# Reviewing a nanobody interface with a MIP18 family-like protein

The target is a MIP18 family-like domain-containing protein from Candidatus Magasanikbacteria.

Target sequence: MKAMAKEQILDRLKNVMDPEVACDIVTMGLVREVNIRDDGSVHIVYTLTSPMCPLGPQIEQDIRSELLSLGIDRVEIELTFDPPWREPEGLRAMMGLSI

The binder is a nanobody (VHH) of 118 residues, starting from: QVQLQESGGGLVQAGGSLRLSCAASGYTGSINVMGWYRQAPGKEREFVAAITSGGSTNYADSVKGRFTISRDNAKNTVYLQMNSLKPEDTAVYYCAALVVELTPTLYWGQGTQVTVSS

Co-folded model of the target and the binder:
Amino acid sequence: MKAMAKEQILDRLKNVMDPEVACDIVTMGLVREVNIRDDGSVHIVYTLTSPMCPLGPQIEQDIRSELLSLGIDRVEIELTFDPPWREPEGLRAMMGLSI
Amino acid sequence: QVQLQESGGGLVQAGGSLRLSCAASGYTGSINVMGWYRQAPGKEREFVAAITSGGSTNYADSVKGRFTISRDNAKNTVYLQMNSLKPEDTAVYYCAALVVELTPTLYWGQGTQVTVSS
């Protein structure tokens, strides 16, 4: 039950874009944890490409909107930089971007 | 475990067209990135095109305007429409899929031969 819902949440979060790179936050490796609590609330741990990135509030707002569309209205969102963000291995090559 | 099955390769005359398909199995969500690479004899494997689950695309300069990548997210299938083919397009074409949930995993197909005769 929880594993199926976690997959649904992750798939929906692929609609949340990082506007600086025109790529979704799941593909970019910005989503660190998805935790579904016993009361049905959801805890999301995410990061940004750097602590200087100004897009945190926009990304959090978009996460809440996407989860609301799944009927999830109790969402706790936590930003962390520990460990620091690293580009997912293979993403740049896969998209044909220079190193 | 994701498995990639390419189809649609073959022999075609210069100026002709082919459509490659690659079906992914063993994954129930949308695959984050799917794409095509090619390798001609004696050359390094090179990027051709990629598409994200959200529909963002990128193309190698050598194929822009001639090749179109598309996908069907429900089937986890990626397509490469190749028009105005040239002998220089002759290569083995590989399907690739990058799955990023919490950690990234890259999968490759076995390749399909495309031969363009003059």

The site on the target spans a helix bearing Glu7, Asp11 and Lys14, a stretch from Asp24 to Val34, and a segment from Pro88 to Gly96 that includes Met94 and Met95. Numbering is sequential along each chain and follows no antibody scheme.

All structures and outcomes here are computed, and none is measured. Each mutant is built on the template, the best design so far, and compared with it.

## CDR1 beside the Asp11 helix

The first mutant changes binder Ser30 to Asn, where the serine makes backbone hydrogen bonds to target Asp11 and Lys14. Compared with the template, the edit produces equivalent predicted binding and is not kept. Asn30 makes the same bonds, probably because they need no particular side chain, and binder Glu101 gains a contact with target Leu10.

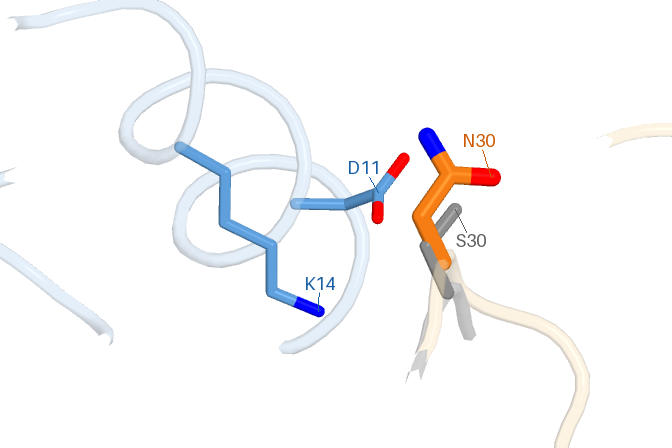
Ser30 to Asn, with the old side chain gray, the new one orange, and target Asp11 and Lys14 blue. Here and below, any dashes link polar atoms that lie close in one sampled model; some don't hold up in repeat predictions, and the text doesn't count them.

The next mutant combines Ser30 to His with Asn32 to Asp, replacing an amide that touches and hydrogen-bonds to target Thr27. Relative to the template, the pair makes a far poorer predicted binder, with no reliable placement on the target. Aspartate may be repelled by nearby target Asp24, but neither edit is tested alone.

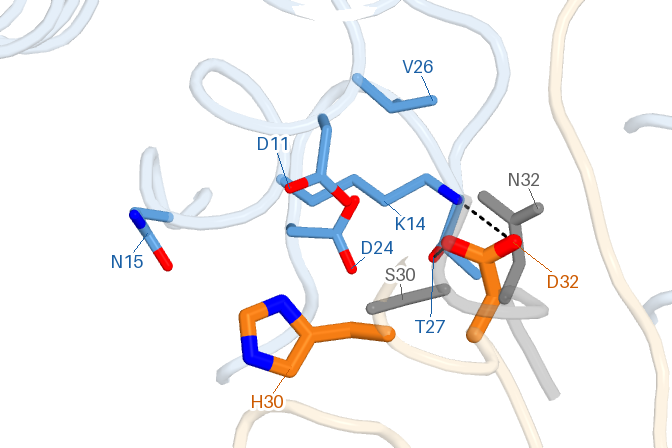
Ser30 to His and Asn32 to Asp, with target Asp11, Lys14, Asp24 and Thr27.

## CDR2 and CDR3 around the methionines

Ser56 to Arg alters a CDR2 residue that only grazes target Ala22. According to the model, it likely has no effect on binding, and serine stays. The arginine hydrogen-bonds to the backbone of target Val21, a gain perhaps offset by the cost of ordering a flexible side chain.

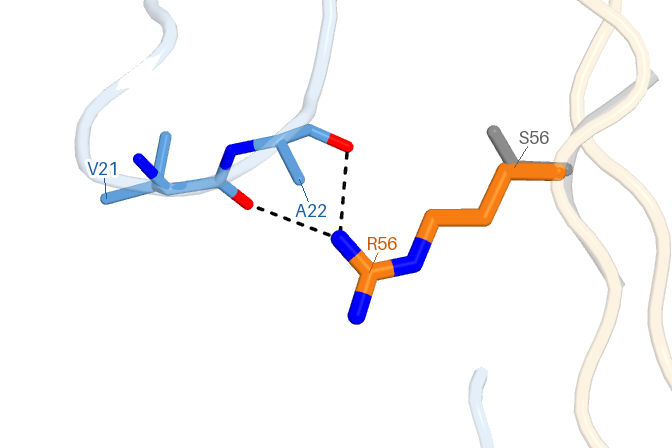
Ser56 to Arg beside target Val21 and Ala22.

In CDR3, Leu98 rests against target Leu91 and Met94. Change Leu98 to Phe and the mutant is predicted to bind much like the template, which keeps leucine. The ring adds contacts with target Glu89 and Gly90, while binder Tyr37 loses its hydrogen bond to the target Met94 backbone. These effects may cancel.

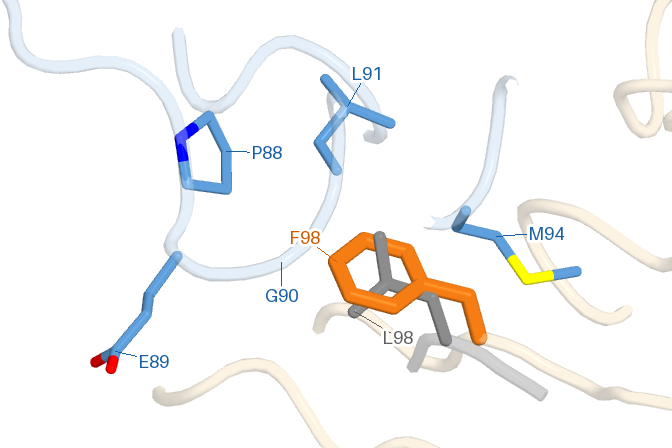
Leu98 to Phe among target Glu89, Gly90, Leu91 and Met94.

Asn58 to Phe replaces a CDR2 amide that hydrogen-bonds to the backbone of target Met95. Compared with the template, it produces far looser predicted binding and is dropped. No dependable complex emerges. Phenylalanine cannot supply that bond, and its bulk may also crowd the target backbone.

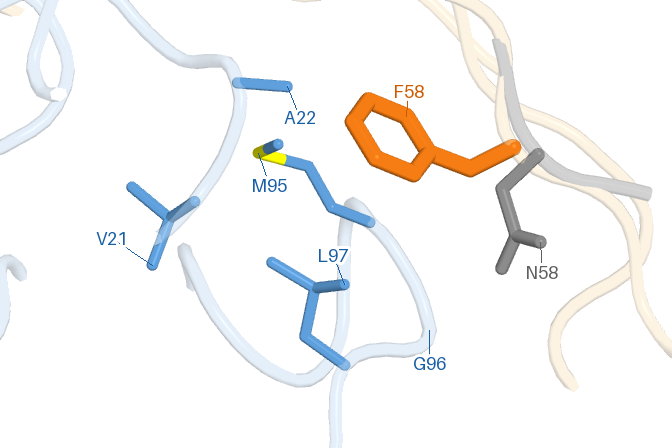
Asn58 to Phe near target Met95, Gly96 and Leu97.

## CDR1 facing Glu7, Asp11 and Asp24

Gly29 to Tyr adds a large side chain where the binder only brushes target Asp11. Relative to the template, this makes a better predicted binder, which becomes the new template. Tyr29 lies against target Glu7, Gln8 and Asp11, and probably helps by covering helix surface that glycine leaves open.

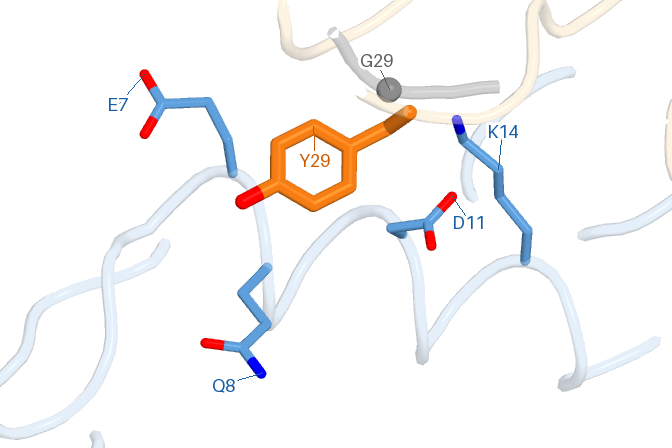
Binder Gly29 to Tyr alongside target Glu7, Gln8 and Asp11.

Asn32 to Lys replaces the binder's hydrogen-bonding partner for target Thr27. By the model's account, it likely enhances binding, and it is carried forward. Lys32 forms a salt bridge with target Asp24 and leans on Thr27 and Met95, so both charge and length plausibly help. The binder also shifts. Its Tyr29 leaves target Gln8 and hydrogen-bonds to Asp11, its Phe47 meets target Ala93 and Met94, and its Ser30 loses its backbone bonds.

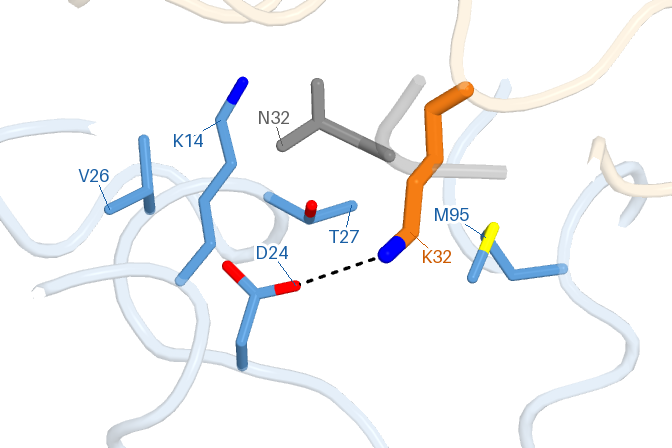
Asn32 to Lys with target Asp24, Thr27 and Met95.

Lys32 to Thr puts a short, neutral residue in place of that salt-bridging lysine. Swap it in and the binder ends up far weaker in the prediction, with no settled orientation, so lysine stays. Lost charge is probably only part of the reason, since neutral asparagine supported a complex earlier. Threonine's short, branched shape may also fit badly.

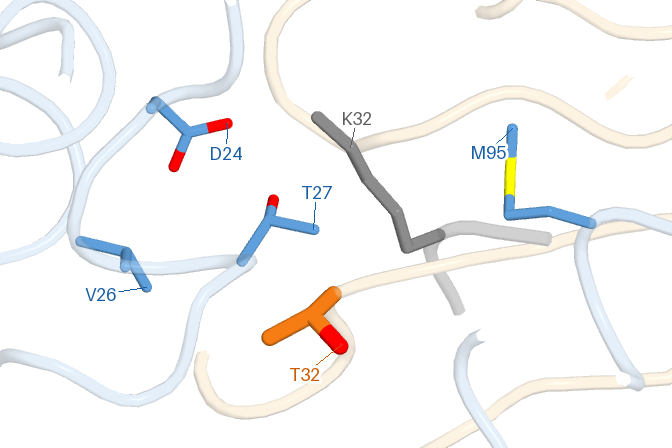
Lys32 to Thr facing target Asp24, Val26, Thr27 and Met95.

## The pocket for Met94 and its flanks

Tyr29 to Asn and Ala96 to Ile come together. The tyrosine hydrogen-bonds to target Asp11, and the alanine touches target Met94. Compared with the template, the pair produces much looser predicted binding and no credible docking. Either losing the ring or crowding the methionine could be responsible.

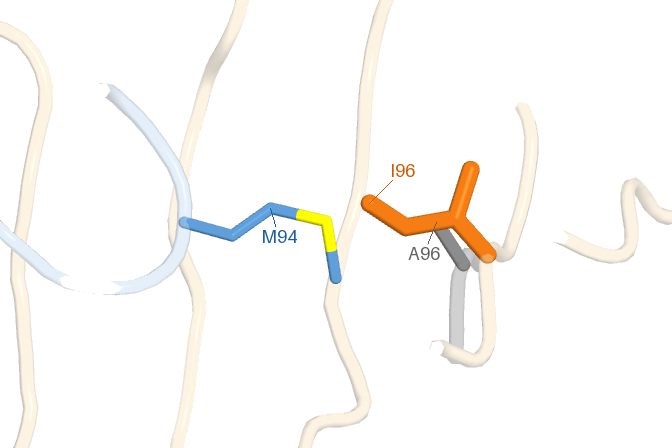
Ala96 to Ile beside target Met94.

Gly35 to Leu and Ala50 to Arg enlarge two binder residues near target Met94, which the glycine skims and the alanine contacts. Relative to the template, they make a far poorer predicted binder that cannot be placed with confidence. The added bulk may fill the space the methionine needs, though the two effects cannot be separated.

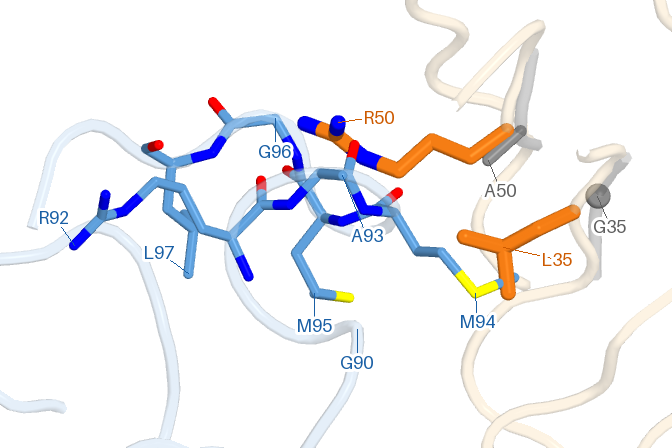
Gly35 to Leu and Ala50 to Arg, overlaid on the template's pose, with target Ala93, Met94 and Met95.

Ala96 to Met, on its own, lengthens a binder side chain that meets target Met94. The model indicates that it likely diminishes binding greatly, and it is discarded. The bound arrangement becomes uncertain, suggesting too little room for a long residue.

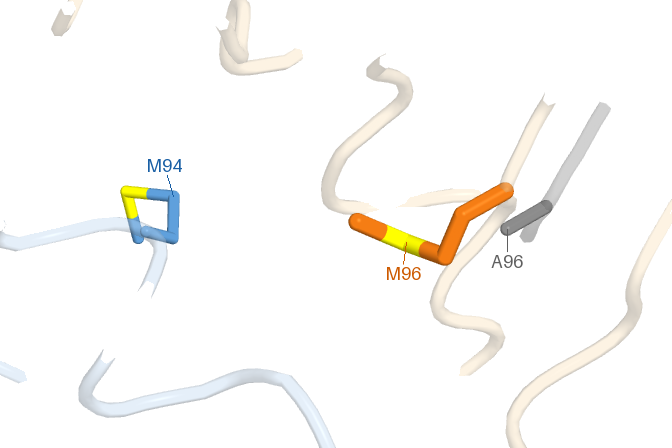
Ala96 to Met next to target Met94.

Ser30 to Tyr is paired with Ala96 to Val. The serine now scarcely reaches target Lys14, while the alanine sits against target Met94. Swap in both and the result is a stronger predicted binder, adopted as the template. Val96 keeps the Met94 contact, binder Leu98 gains one with target Met95, and Tyr30 only skims target Glu7, Asp11 and Lys14. These contacts do not clearly explain the gain or assign it to either edit.

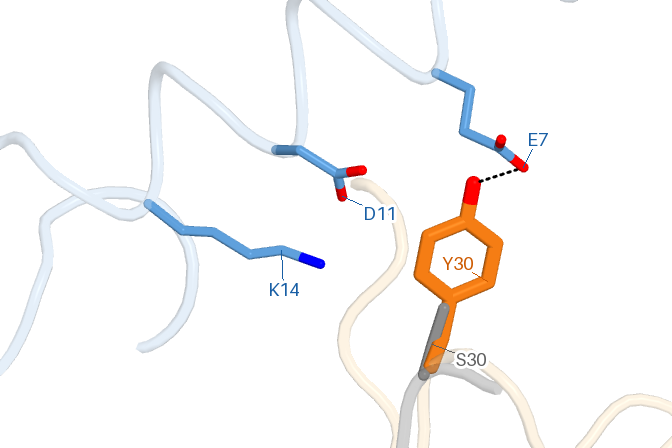
Ser30 to Tyr near target Glu7, Asp11 and Lys14.

Val96 to Met replaces the valine now resting on target Met94. Compared with the template, it produces far looser predicted binding, without a trustworthy complex. Methionine has now failed as a single edit in two backgrounds, which supports a size limit here.

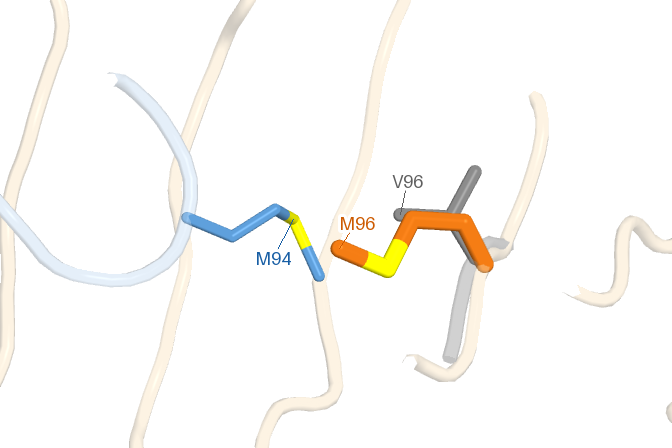
Val96 to Met, overlaid on the template's pose, with target Met94.

Tyr29 to Phe accompanies Pro104 to Lys. The tyrosine touches target Glu7 and hydrogen-bonds to Asp11, and the proline nestles against target Thr27, Gly29 and Pro88. Relative to the template, the edits make a much poorer predicted binder whose position is unresolved. The missing hydroxyl could matter, as could trading a compact, rigid ring for a long, charged chain.

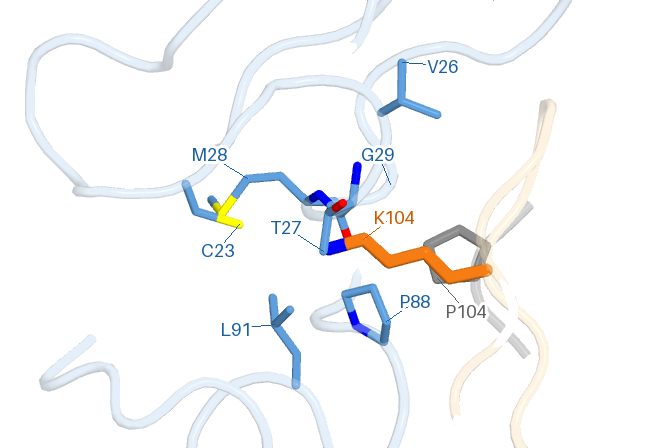
Pro104 to Lys, overlaid on the template's pose, with target Thr27, Gly29 and Pro88.

Tyr30 to His and Ala50 to Leu alter, respectively, a glancing contact with the target's Asp11 helix and a direct one with its Met94. Going by the model, they likely diminish binding severely, leaving no convincing fit. Crowding by leucine is plausible, but histidine at binder position 30 also appears in an earlier failed pair and cannot be cleared.

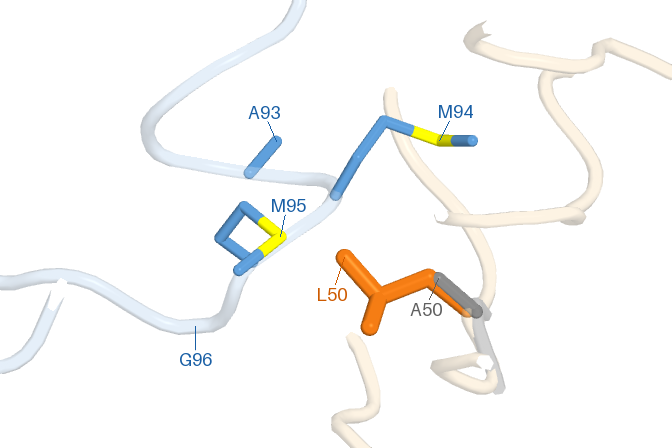
Ala50 to Leu, overlaid on the template's pose, with target Ala93, Met94, Met95 and Gly96.

Val96 to Ala trims the side chain against target Met94 back to its original size. Swap it in and the mutant is expected to bind about like the template, which retains valine. Alanine hardly reaches Met94, so valine's closer contact seems to add little. This points indirectly to Tyr30 as the main source of the earlier paired gain.

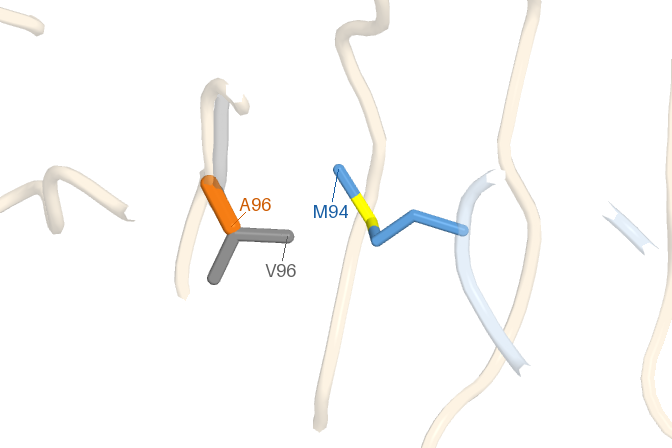
Val96 to Ala beside target Met94.

## CDR3 near Val31 and the base of CDR1

Lys32 to Ala is combined with Leu102 to Pro. The lysine pairs with target Asp24 and touches Thr27 and Met95, while the leucine lies on target Leu10 and Val31. Compared with the template, the edits produce far looser predicted binding and no well-defined complex. Losing lysine may be enough, as the threonine mutant suggests, but proline could also distort CDR3.

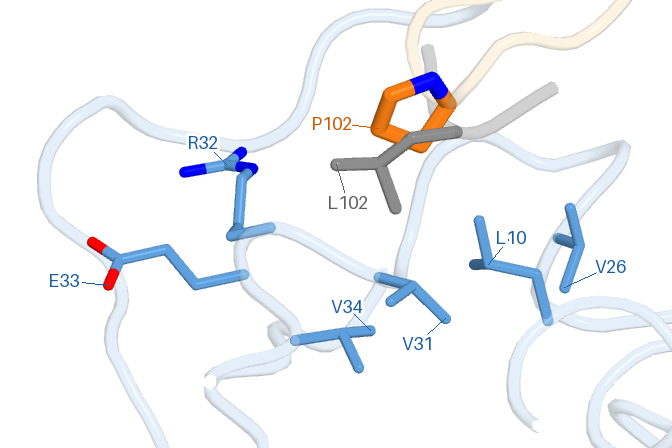
Leu102 to Pro with target Leu10, Val26 and Val31.

Met34 to Ile changes a binder residue in marginal contact with target Met94. Relative to the template, it makes an equivalent predicted binder and is not adopted. Isoleucine stays just as marginal, which may explain the tolerance. Elsewhere, binder Tyr30 settles against target Glu7, and binder Leu106 loses contact with target Met94.

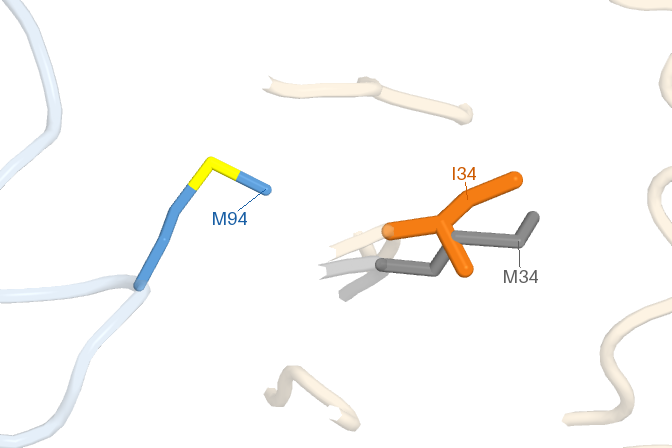
Met34 to Ile near target Met94.

## The whole interface

The best design carries Gly29 to Tyr, Ser30 to Tyr, Asn32 to Lys and Ala96 to Val. It is predicted to bind far better than the starting nanobody, and its interface is modelled with confidence.

Final sequence: QVQLQESGGGLVQAGGSLRLSCAASGYTYYIKVMGWYRQAPGKEREFVAAITSGGSTNYADSVKGRFTISRDNAKNTVYLQMNSLKPEDTAVYYCVALVVELTPTLYWGQGTQVTVSS

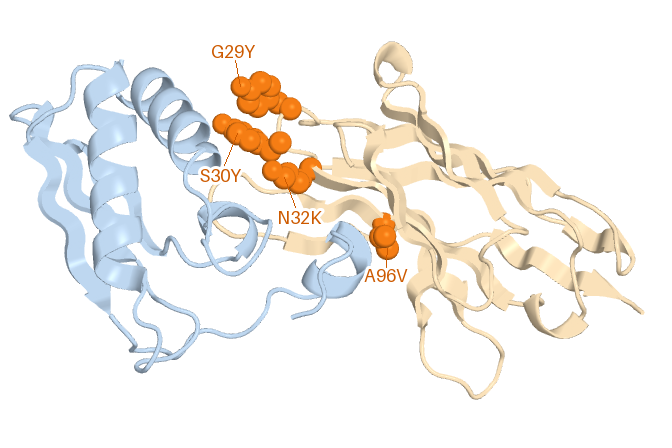
The final complex, with the target pale blue, the binder pale orange, and side chains that differ from the start as orange spheres.

The predictions favor a CDR1 that complements the target's acidic residues. Binder position 32 does best with a long, positive lysine that reaches target Asp24, and position 29 with a tyrosine that covers target Glu7 and hydrogen-bonds to Asp11. Tyrosine at position 30 also appears useful, although its contacts do not show why.

Around target Met94 and Met95, the predictions favor a hydrophobic lining that leaves room for both side chains, supplied by binder Val33, Phe47, Ala50, Val96, Leu98 and Leu106. Position 96 should stay small, as alanine or valine, while position 98 accepted phenylalanine in the starting background. Binder Asn58 is worth keeping for its hydrogen bond to the target backbone, at Met94 in the final complex. Val100, Leu102 and Pro104 in CDR3 extend the nonpolar contact across target Leu10, Val26, Thr27, Val31 and Pro88.

The clearest substitutions to avoid in the binder are threonine at 32, phenylalanine at 58 and methionine at 96, each of which sharply weakens predicted binding on its own. Bulky residues at 35 and 50, isoleucine at 96, aspartate or alanine at 32, proline at 102 and lysine at 104 are also suspect, but the evidence against them comes only from paired edits.